# Reviewing a minibinder against endoribonuclease YbeY

The binder covers a surface of the bacterial endoribonuclease YbeY where several strands lie between a helix and a long loop. The helix presents arginines and a tyrosine, the strands mix polar, acidic and aromatic side chains, and the loop is rich in aspartate.

Target sequence: MKIVMNFAQNVGGKPDLESIVSKVKDVASSMAPRDGVIELNLVGKRRMTYLNKEYKGRRGAAEILTFDYSESDDDLDYQRDGQTLGEIYIYYGKIARSADRLGISRKAYLLRIIVHGLCHLQGYGHGDEIQARKMEEVEKRLLSPILKKEEMAVLFG

Starting design, a 66-residue minibinder: MEDEEEFKLLSIREGYDLFKKRIEEGLKKGLSKEEIERELEELASKYQRAEKMKKIARAVLRKILQ

Co-folded model of the target and the binder:
Amino acid sequence: MKIVMNFAQNVGGKPDLESIVSKVKDVASSMAPRDGVIELNLVGKRRMTYLNKEYKGRRGAAEILTFDYSESDDDLDYQRDGQTLGEIYIYYGKIARSADRLGISRKAYLLRIIVHGLCHLQGYGHGDEIQARKMEEVEKRLLSPILKKEEMAVLFG
Amino acid sequence: MEDEEEFKLLSIREGYDLFKKRIEEGLKKGLSKEEIERELEELASKYQRAEKMKKIARAVLRKILQ
Repeated sequence: MKIVMNFAQNVGGKPDLESIVSKVKDVASSMAPRDGVIELNLVGKRRMTYLNKEYKGRRGAAEILTFDYSESDDDLDYQRDGQTLGEIYIYYGKIARSADRLGISRKAYLLRIIVHGLCHLQGYGHGDEIQARKMEEVEKRLLSPILKKEEMAVLFG
Repeated sequence: MEDEEEFKLLSIREGYDLFKKRIEEGLKKGLSKEEIERELEELASKYQRAEKMKKIARAVLRKILQ
């Protein structure tokens, strides 16, 4: 599985791109291999607000949206060269504010949200307590090598 | 579609819908396949991931003209 990062204009701050890309590659190398690409897209408030309304029927800007292209749909046939398995949209400005409220680094919280999106595209969910616990265990495993113990405690208790 | 800088990073779903609409408009105007291809490449070039958007546009056109 390959991860490609893209950045819209005005993503709501300046994340440390080199460090984030490096850590995301480490996470991807520890996940189960899949043929295809996941596009990881950092966007601003207006872009996320539009996507959230058009594709989730919700108002406002979410922190993250995921688009799973692995189910049958004509869209998958259009992406044969470097097939895209899914897309993850992240509103960095909201991530930064949430990190500040939690008292952890913006990088740590962004990585947590990225891993959350990656787990969704691997077929994990949190529709019930059992699924939520399994997903959390995977997120902890993927994040523990790249986050500080204090950061892990804030995120997972 | 908005032309603002924030909206230049399209989702694949949005790209599909944009190109489908443009193809349908071109067909209604009586444009040739080659004329539609030129319009799609110009349109795709306005967005981030332009080469990926061009590939999507070609695939959508191929599907519609089958």

All structures and binding changes described here are computational predictions, not experimental observations. Each trial applies its edits to the running best binder, which at first is the starting design.

## E6Q, E14D and D17Q

Checked in silico, E6Q, E14D and D17Q look like a large downgrade. In the starting design, binder E6 rests against target N10 and R46, binder E14 forms a salt bridge with target R47, and binder D17 grazes target Y55. The variant has no reliable placement. Aspartate keeps the charge at position 14 but may be too short for the bridge. The edits are dropped.

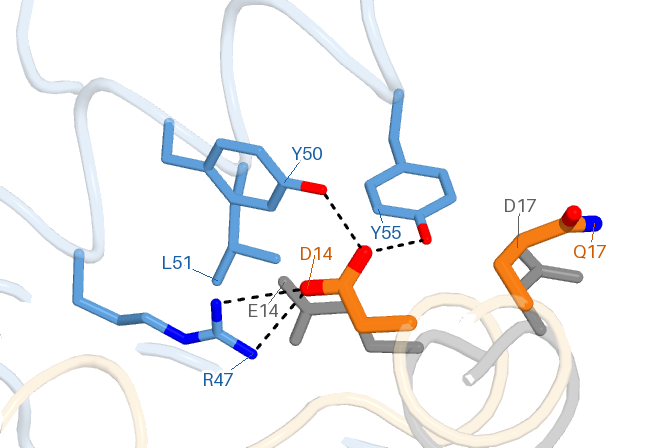
E14D and D17Q, with old side chains in gray, new ones in orange, and target R47, Y50, L51 and Y55 in blue. Each close-up shows one of several predicted models, with close polar atoms joined by dashes; some don't hold up in repeat predictions, and the text doesn't count them.

## F7P and E14D

F7P with E14D is predicted to be a large regression from the running best. Binder F7 lies against target R46, R47 and Y50, and proline would remove that aromatic surface while constraining the backbone. With position 14 also shortened and the bound arrangement uncertain, neither edit can be blamed alone. Neither is kept.

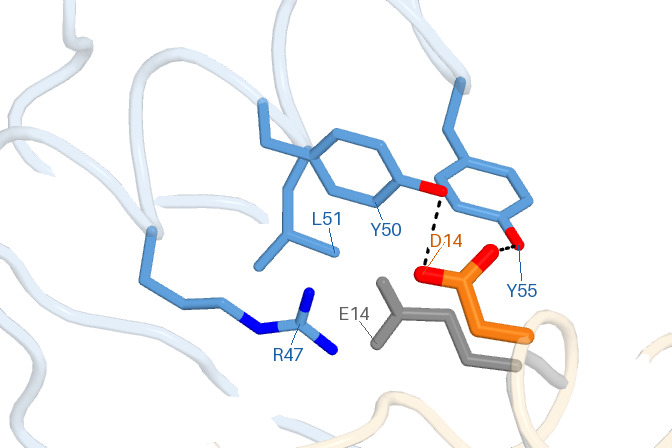
E14D beside target R47, Y50, L51 and Y55.

## E2D, E6Y and I12Q

With E2D, E6Y and I12Q, predicted affinity worsens sharply. Binder E2 and E6 start out near target R46, while binder I12 nestles among target Y69, Q79, T84 and E87. No dependable complex emerges, but a polar amide plausibly fits poorly where a hydrocarbon side chain was packed. The starting design stays.

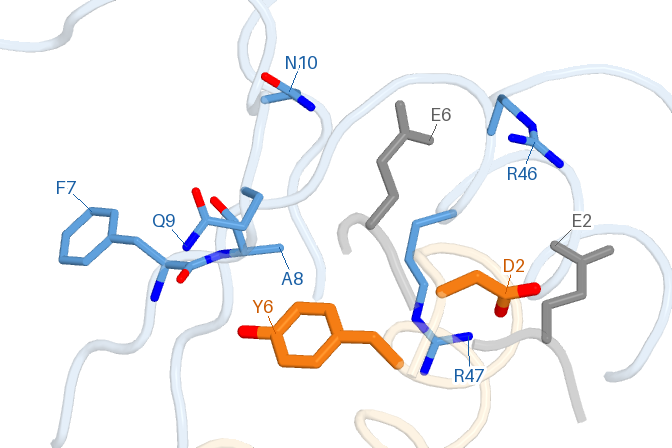
E6Y and E2D laid onto the earlier design's pose, with target Q9, N10, R46 and R47.

## L9S, E14W and K55N

In silico, L9S, E14W and K55N look like a major downgrade. Binder L9 covers target N6, F7, A8 and N41, a patch that serine is probably too small to span. Tryptophan cannot replace the salt bridge to target R47, and asparagine removes a positive charge beside target D81. The new contacts are unresolved, so any of these could matter. All are discarded.

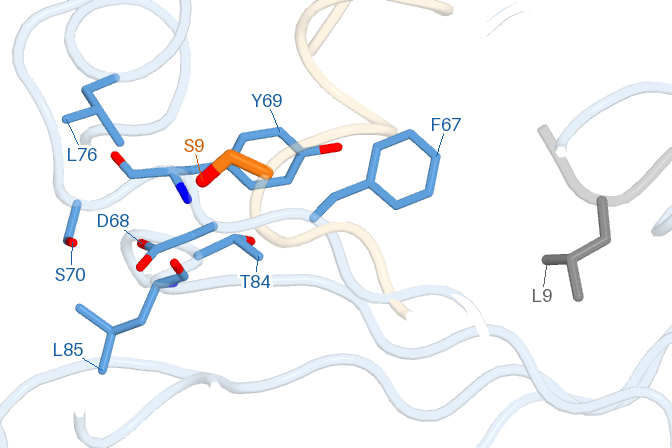
L9S laid onto the earlier design's pose, with target F67, D68, Y69 and T84.

## F7I, Y16S and V60I

F7I, Y16S and V60I bring essentially no predicted change from the running best. Binder I7 still meets target R47 but gives up R46 and Y50. Binder S16 keeps the contact with target Y78, and position 60 shifts from brushing target Y78 to brushing D77.

Elsewhere, a new salt bridge from binder K20 to target D77 may offset lost contact with target Q9 and lost backbone hydrogen bonds to target Y89. Neither aromatic ring on the binder appears indispensable, but the edits are not carried forward.

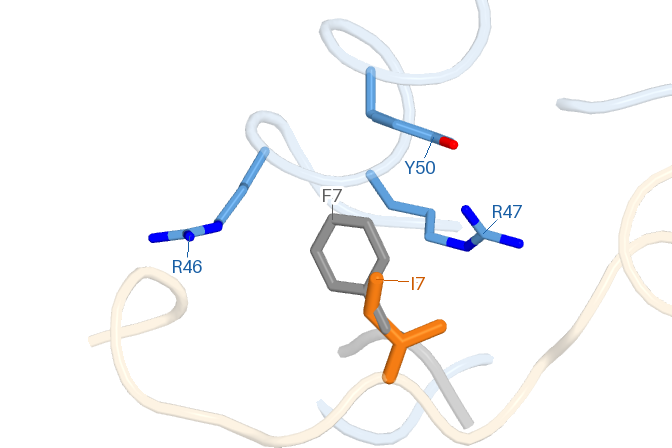
F7I next to target R46, R47 and Y50.

## I12L, R49I and K55H

Modelled affinity worsens with I12L, R49I and K55H. Binder R49 forms salt bridges with target E39 and E87, which isoleucine cannot do. The other edits reshape the side chain against target Y69 and largely remove the charge beside target D81. Losing the bridges is a reasonable explanation, though there is no trustworthy pose to confirm it. The running best stands.

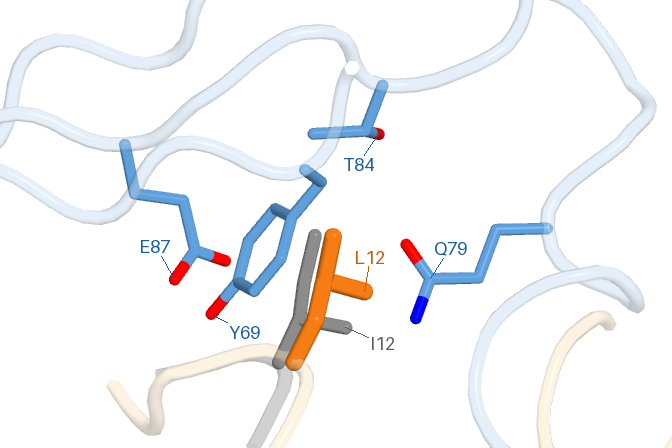
I12L among target Y69, Q79, T84 and E87.

## E6H and Q48I

A computational check of E6H and Q48I suggests a downgrade. Binder Q48 hydrogen-bonds to the backbone of target F7, and an isoleucine side chain has no polar group for that job. Histidine also removes a negative charge beside target R46. The variant's placement is uncertain, and both edits are set aside.

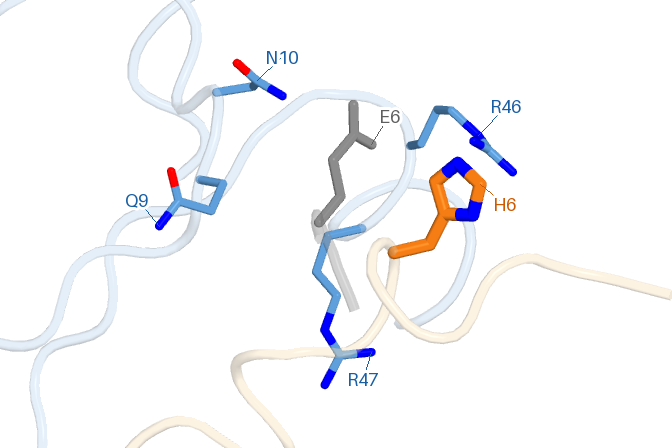
E6H laid onto the earlier design's pose, with target Q9, N10, R46 and R47.

## S11T and I12L

S11T with I12L is predicted to be a large improvement on the running best. Binder T11 keeps serine's packing and backbone hydrogen bond with target Y89, and also reaches target L51 and F67. Binder L12 keeps the backbone hydrogen bond to target E87 and the packing on Y69, T84 and E87, while trading target Q79 for Y78.

Threonine's extra methyl group and leucine's different branching probably fill this aromatic surface more closely without disturbing the backbone. Their separate contributions are unknown, and both are carried forward.

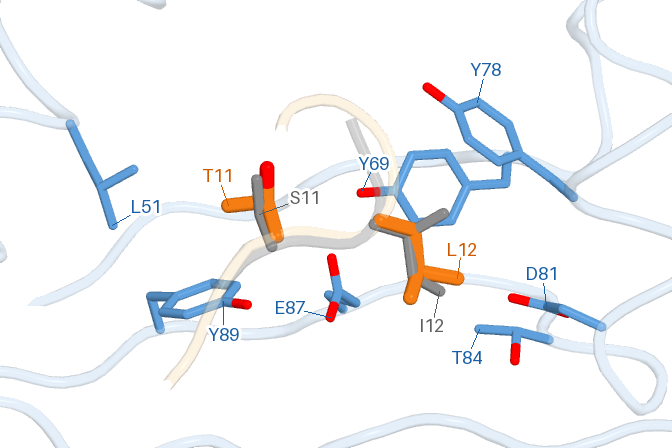
I12L and S11T with target L51, Y69, Y78, E87 and Y89.

## E4V, E6I and T11S

After E4V, E6I and T11S, computed affinity falls. In the running best, binder E4 and E6 both form salt bridges with target R46. Valine lies against target Y50 instead, while isoleucine only skims target R46 and loses a hydrogen bond to N10. Binder S11 gives up target L51 and F67, and binder positions 10 and 11 lose their backbone hydrogen bonds to target Y89. Charge pairing and packing both suffer, and the edits are dropped.

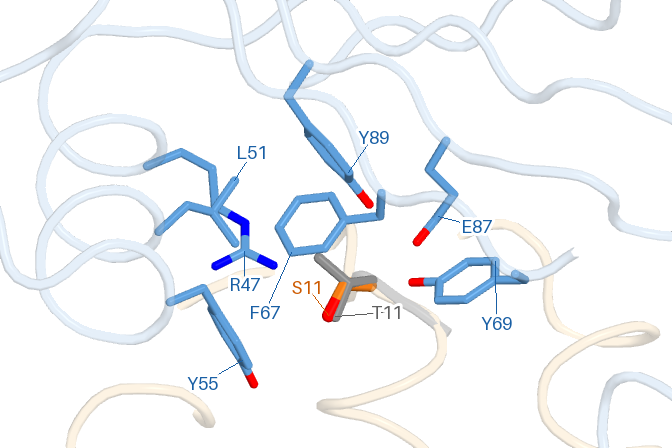
T11S with target L51, F67, Y69 and Y89.

## E4K, K52R and A59E

Checked in silico, E4K, K52R and A59E look like a downgrade. Binder R52 preserves the salt bridge to target E39 and the hydrogen bond to T84, and position 59 has no lasting contact before or after. The charge reversal is the likelier cause: binder K4 loses the bridge to target R46, and nearby binder E6 loses its hydrogen bond to target N10. None is kept.

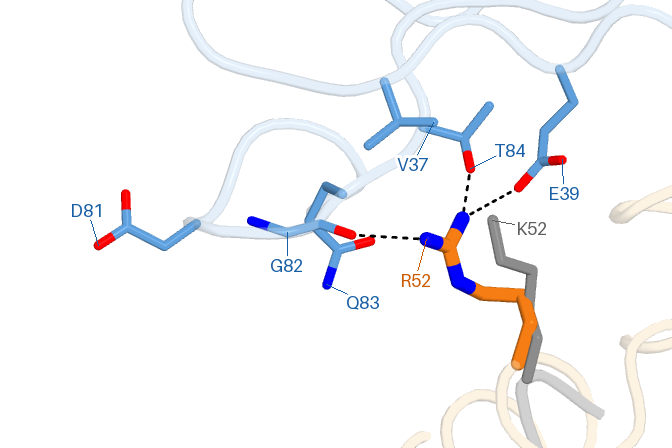
K52R near target E39, D81, Q83 and T84.

## L10I, T11S and L12R

The prediction for L10I, T11S and L12R is a steep regression from the running best. This binder segment makes backbone hydrogen bonds to target Y89 and E87. Serine removes the methyl group at position 11, and arginine puts a long, charged side chain where leucine meets target Y69 and Y78. Either could unseat the segment, although no credible pose shows how. The edits are discarded.

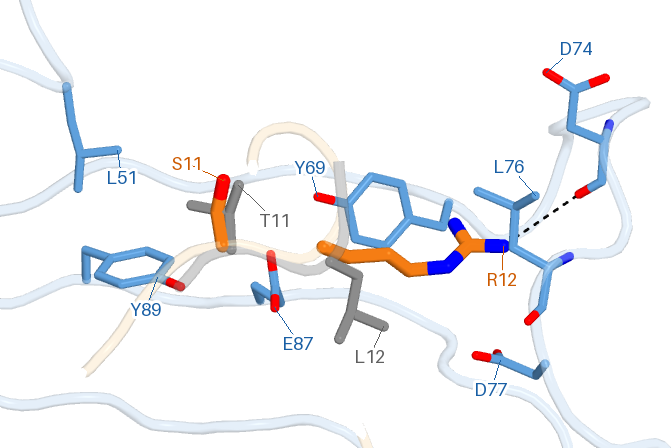
L12R and T11S with target L51, Y69, E87 and Y89.

## E2P, L10I and A59M

Predicted affinity improves with E2P, L10I and A59M. Two positions without persistent contacts acquire them: binder P2 lies on target Y50, a favorable pairing of proline with an aromatic ring, and binder M59 reaches target D77. Binder I10 retains the backbone hydrogen bond to target Y89.

Binder R49 also gains a hydrogen bond to target Y89 while losing packing on E39, and binder K55 meets target D81. The benefit may come from a wider footprint. All three edits join the running best.

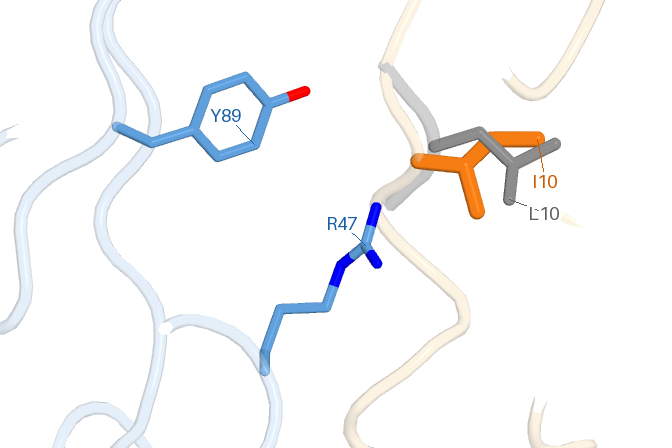
L10I beside target R47 and Y89.

## L9N, R49Y and K55R

By computation, L9N, R49Y and K55R look like a severe downgrade. Asparagine replaces the leucine covering target N6, F7, A8 and N41, and tyrosine cannot form arginine's salt bridges to target E39 and E87. K55R at least conserves the charge near target D81. The first two edits are therefore the stronger suspects, though the variant cannot be placed reliably. The running best is unchanged.

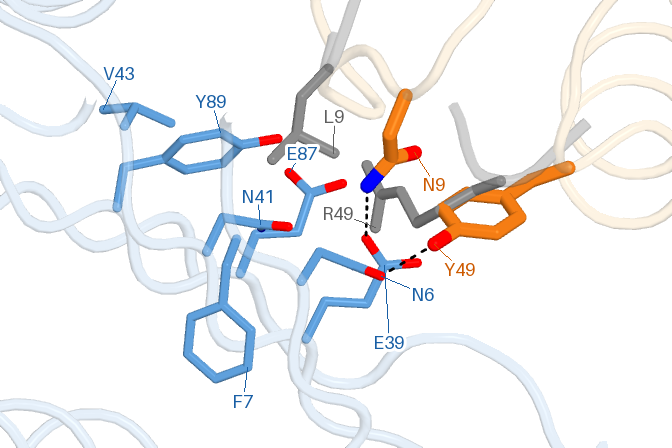
L9N and R49Y with target N6, F7, E39, N41 and E87.

## Y16A, D17G and K55A

Y16A, D17G and K55A give a predicted improvement on the running best. Binder A16 only grazes target D74, L76 and Y78, where tyrosine packed against Y78. Binder A55 loses target D81, and position 17 has no stable contact either way.

The gains appear on the binder's third helix, where I56 now meets target Y78, and binder M59 and K63 meet target L76. Removing bulk may let the target's loop settle against that helix. All three edits are carried forward.

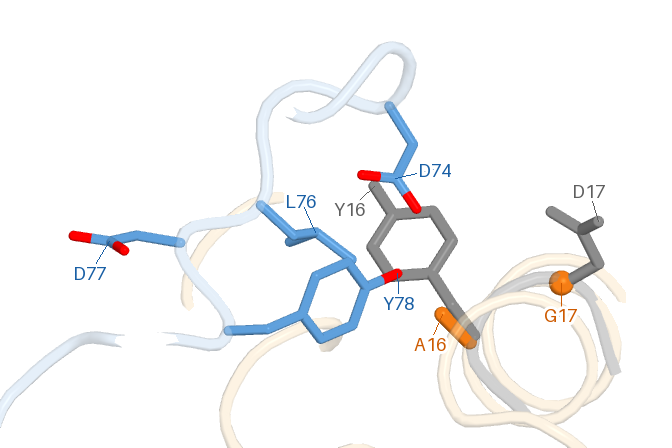
Y16A and D17G near target D74, L76, D77 and Y78.

## E5V, R49A and V60I

With E5V, R49A and V60I, expected affinity drops steeply. Binder E5 touches target Q9, and binder V60 scarcely reaches target L76. Binder R49 does much more, bridging target E39 and E87, hydrogen-bonding to Y89 and lying against N6. Cutting it to alanine is the likeliest cause, although the new geometry is undetermined. The edits are dropped.

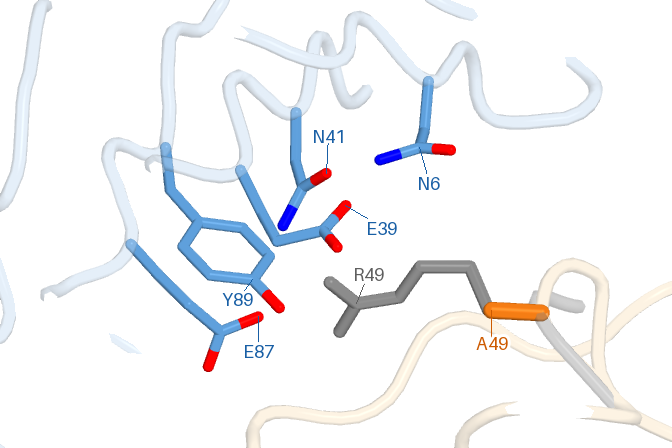
R49A laid onto the earlier design's pose, with target N6, E39, E87 and Y89.

## E6D, L12M and E14L

Checked in silico, E6D, L12M and E14L look like a large downgrade. Leucine at position 14 cannot form the salt bridge to target R47, and aspartate shortens the side chain against target R46. Methionine is hydrophobic but more flexible than leucine, so it may sit less snugly by target Y69 and Y78. No reliable complex separates these effects, and none of the edits is retained.

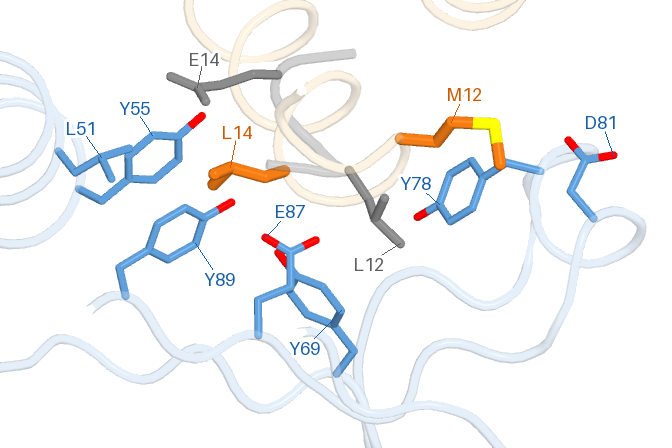
L12M and E14L with target L51, Y55, Y69, Y78 and E87.

## L12G, K52L and I56M

L12G, K52L and I56M are modelled as a major regression from the running best. Glycine removes the side chain packed among target Y69, Y78, T84 and E87, and may loosen the binder's first helix. K52L forfeits the charged group that bonds to target E39 and T84, while I56M alters another partner of target Y78. With no convincing pose, these causes remain inferences. The edits are discarded.

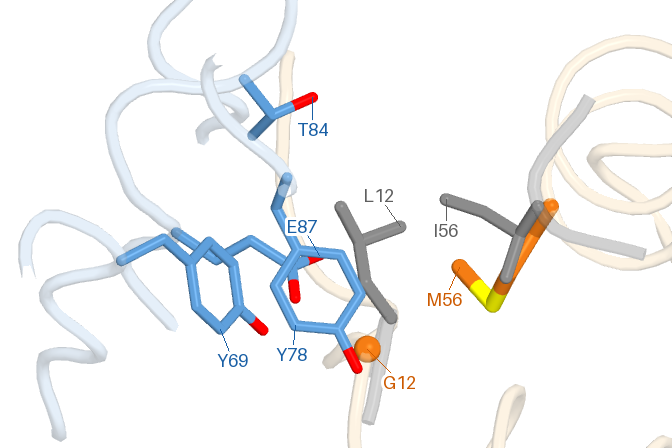
L12G and I56M laid onto the earlier design's pose, with target Y69, Y78, T84 and E87.

## I10F, T11A and K63R

Computed affinity worsens greatly with I10F, T11A and K63R. Binder I10 and T11 hold target Y89 through backbone hydrogen bonds, and binder K63 engages target D75 and L76. Phenylalanine may crowd its site, alanine probably loses packing on target F67 and Y89, and arginine keeps the charge but changes its shape. The variant's contacts are unresolved, and the running best stays.

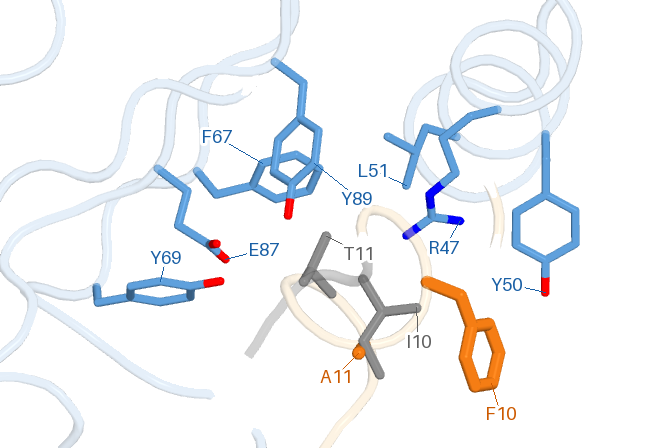
T11A and I10F laid onto the earlier design's pose, with target R47, L51, F67 and Y89.

## The overall best design

The overall best carries E2P, L10I, S11T, I12L, Y16A, D17G, K55A and A59M. It is predicted to bind far better than the starting design, and its interface is modelled with confidence.

Final sequence: MPDEEEFKLITLREGAGLFKKRIEEGLKKGLSKEEIERELEELASKYQRAEKMKAIARMVLRKILQ

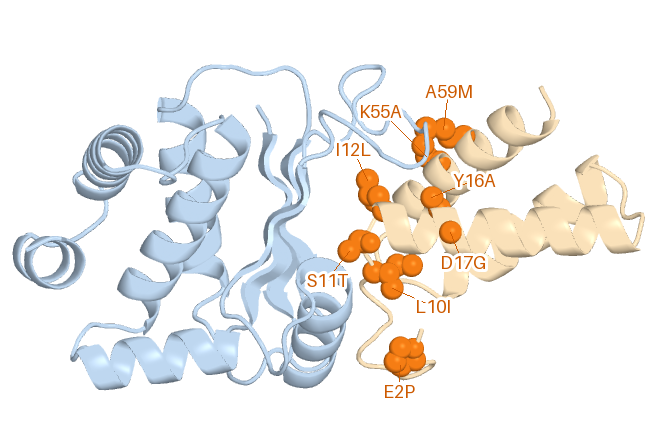
The final complex, with the target in pale blue, the binder in pale orange, and side chains that differ from the start as orange spheres.

## What YbeY wants from a binder

The predictions favor a closely fitted segment at binder positions 9 to 12, whose backbone hydrogen-bonds to target R47, Y89 and E87. That means leucine at 9, isoleucine or leucine at 10, threonine at 11 and leucine at 12, the last two together bringing the largest predicted gain. Since every trial combines edits, preferences at single positions are inferences.

Around this segment, the predictions favor complementary charge: binder E4 and E14 facing target R46 and R47, binder R49 pairing with target E39 and E87, and binder K52 with target E39. At the edges, they favor a proline at position 2 against target Y50, and small residues at 16, 17 and 55, with binder I56, M59 and K63 meeting the target's loop from D75 to Y78.

The edits to avoid are those that recur in designs predicted to bind more weakly: polar residues at binder position 9, anything smaller than threonine at 11, polar, charged or flexible substitutes at 12, and replacement of binder E14 or R49.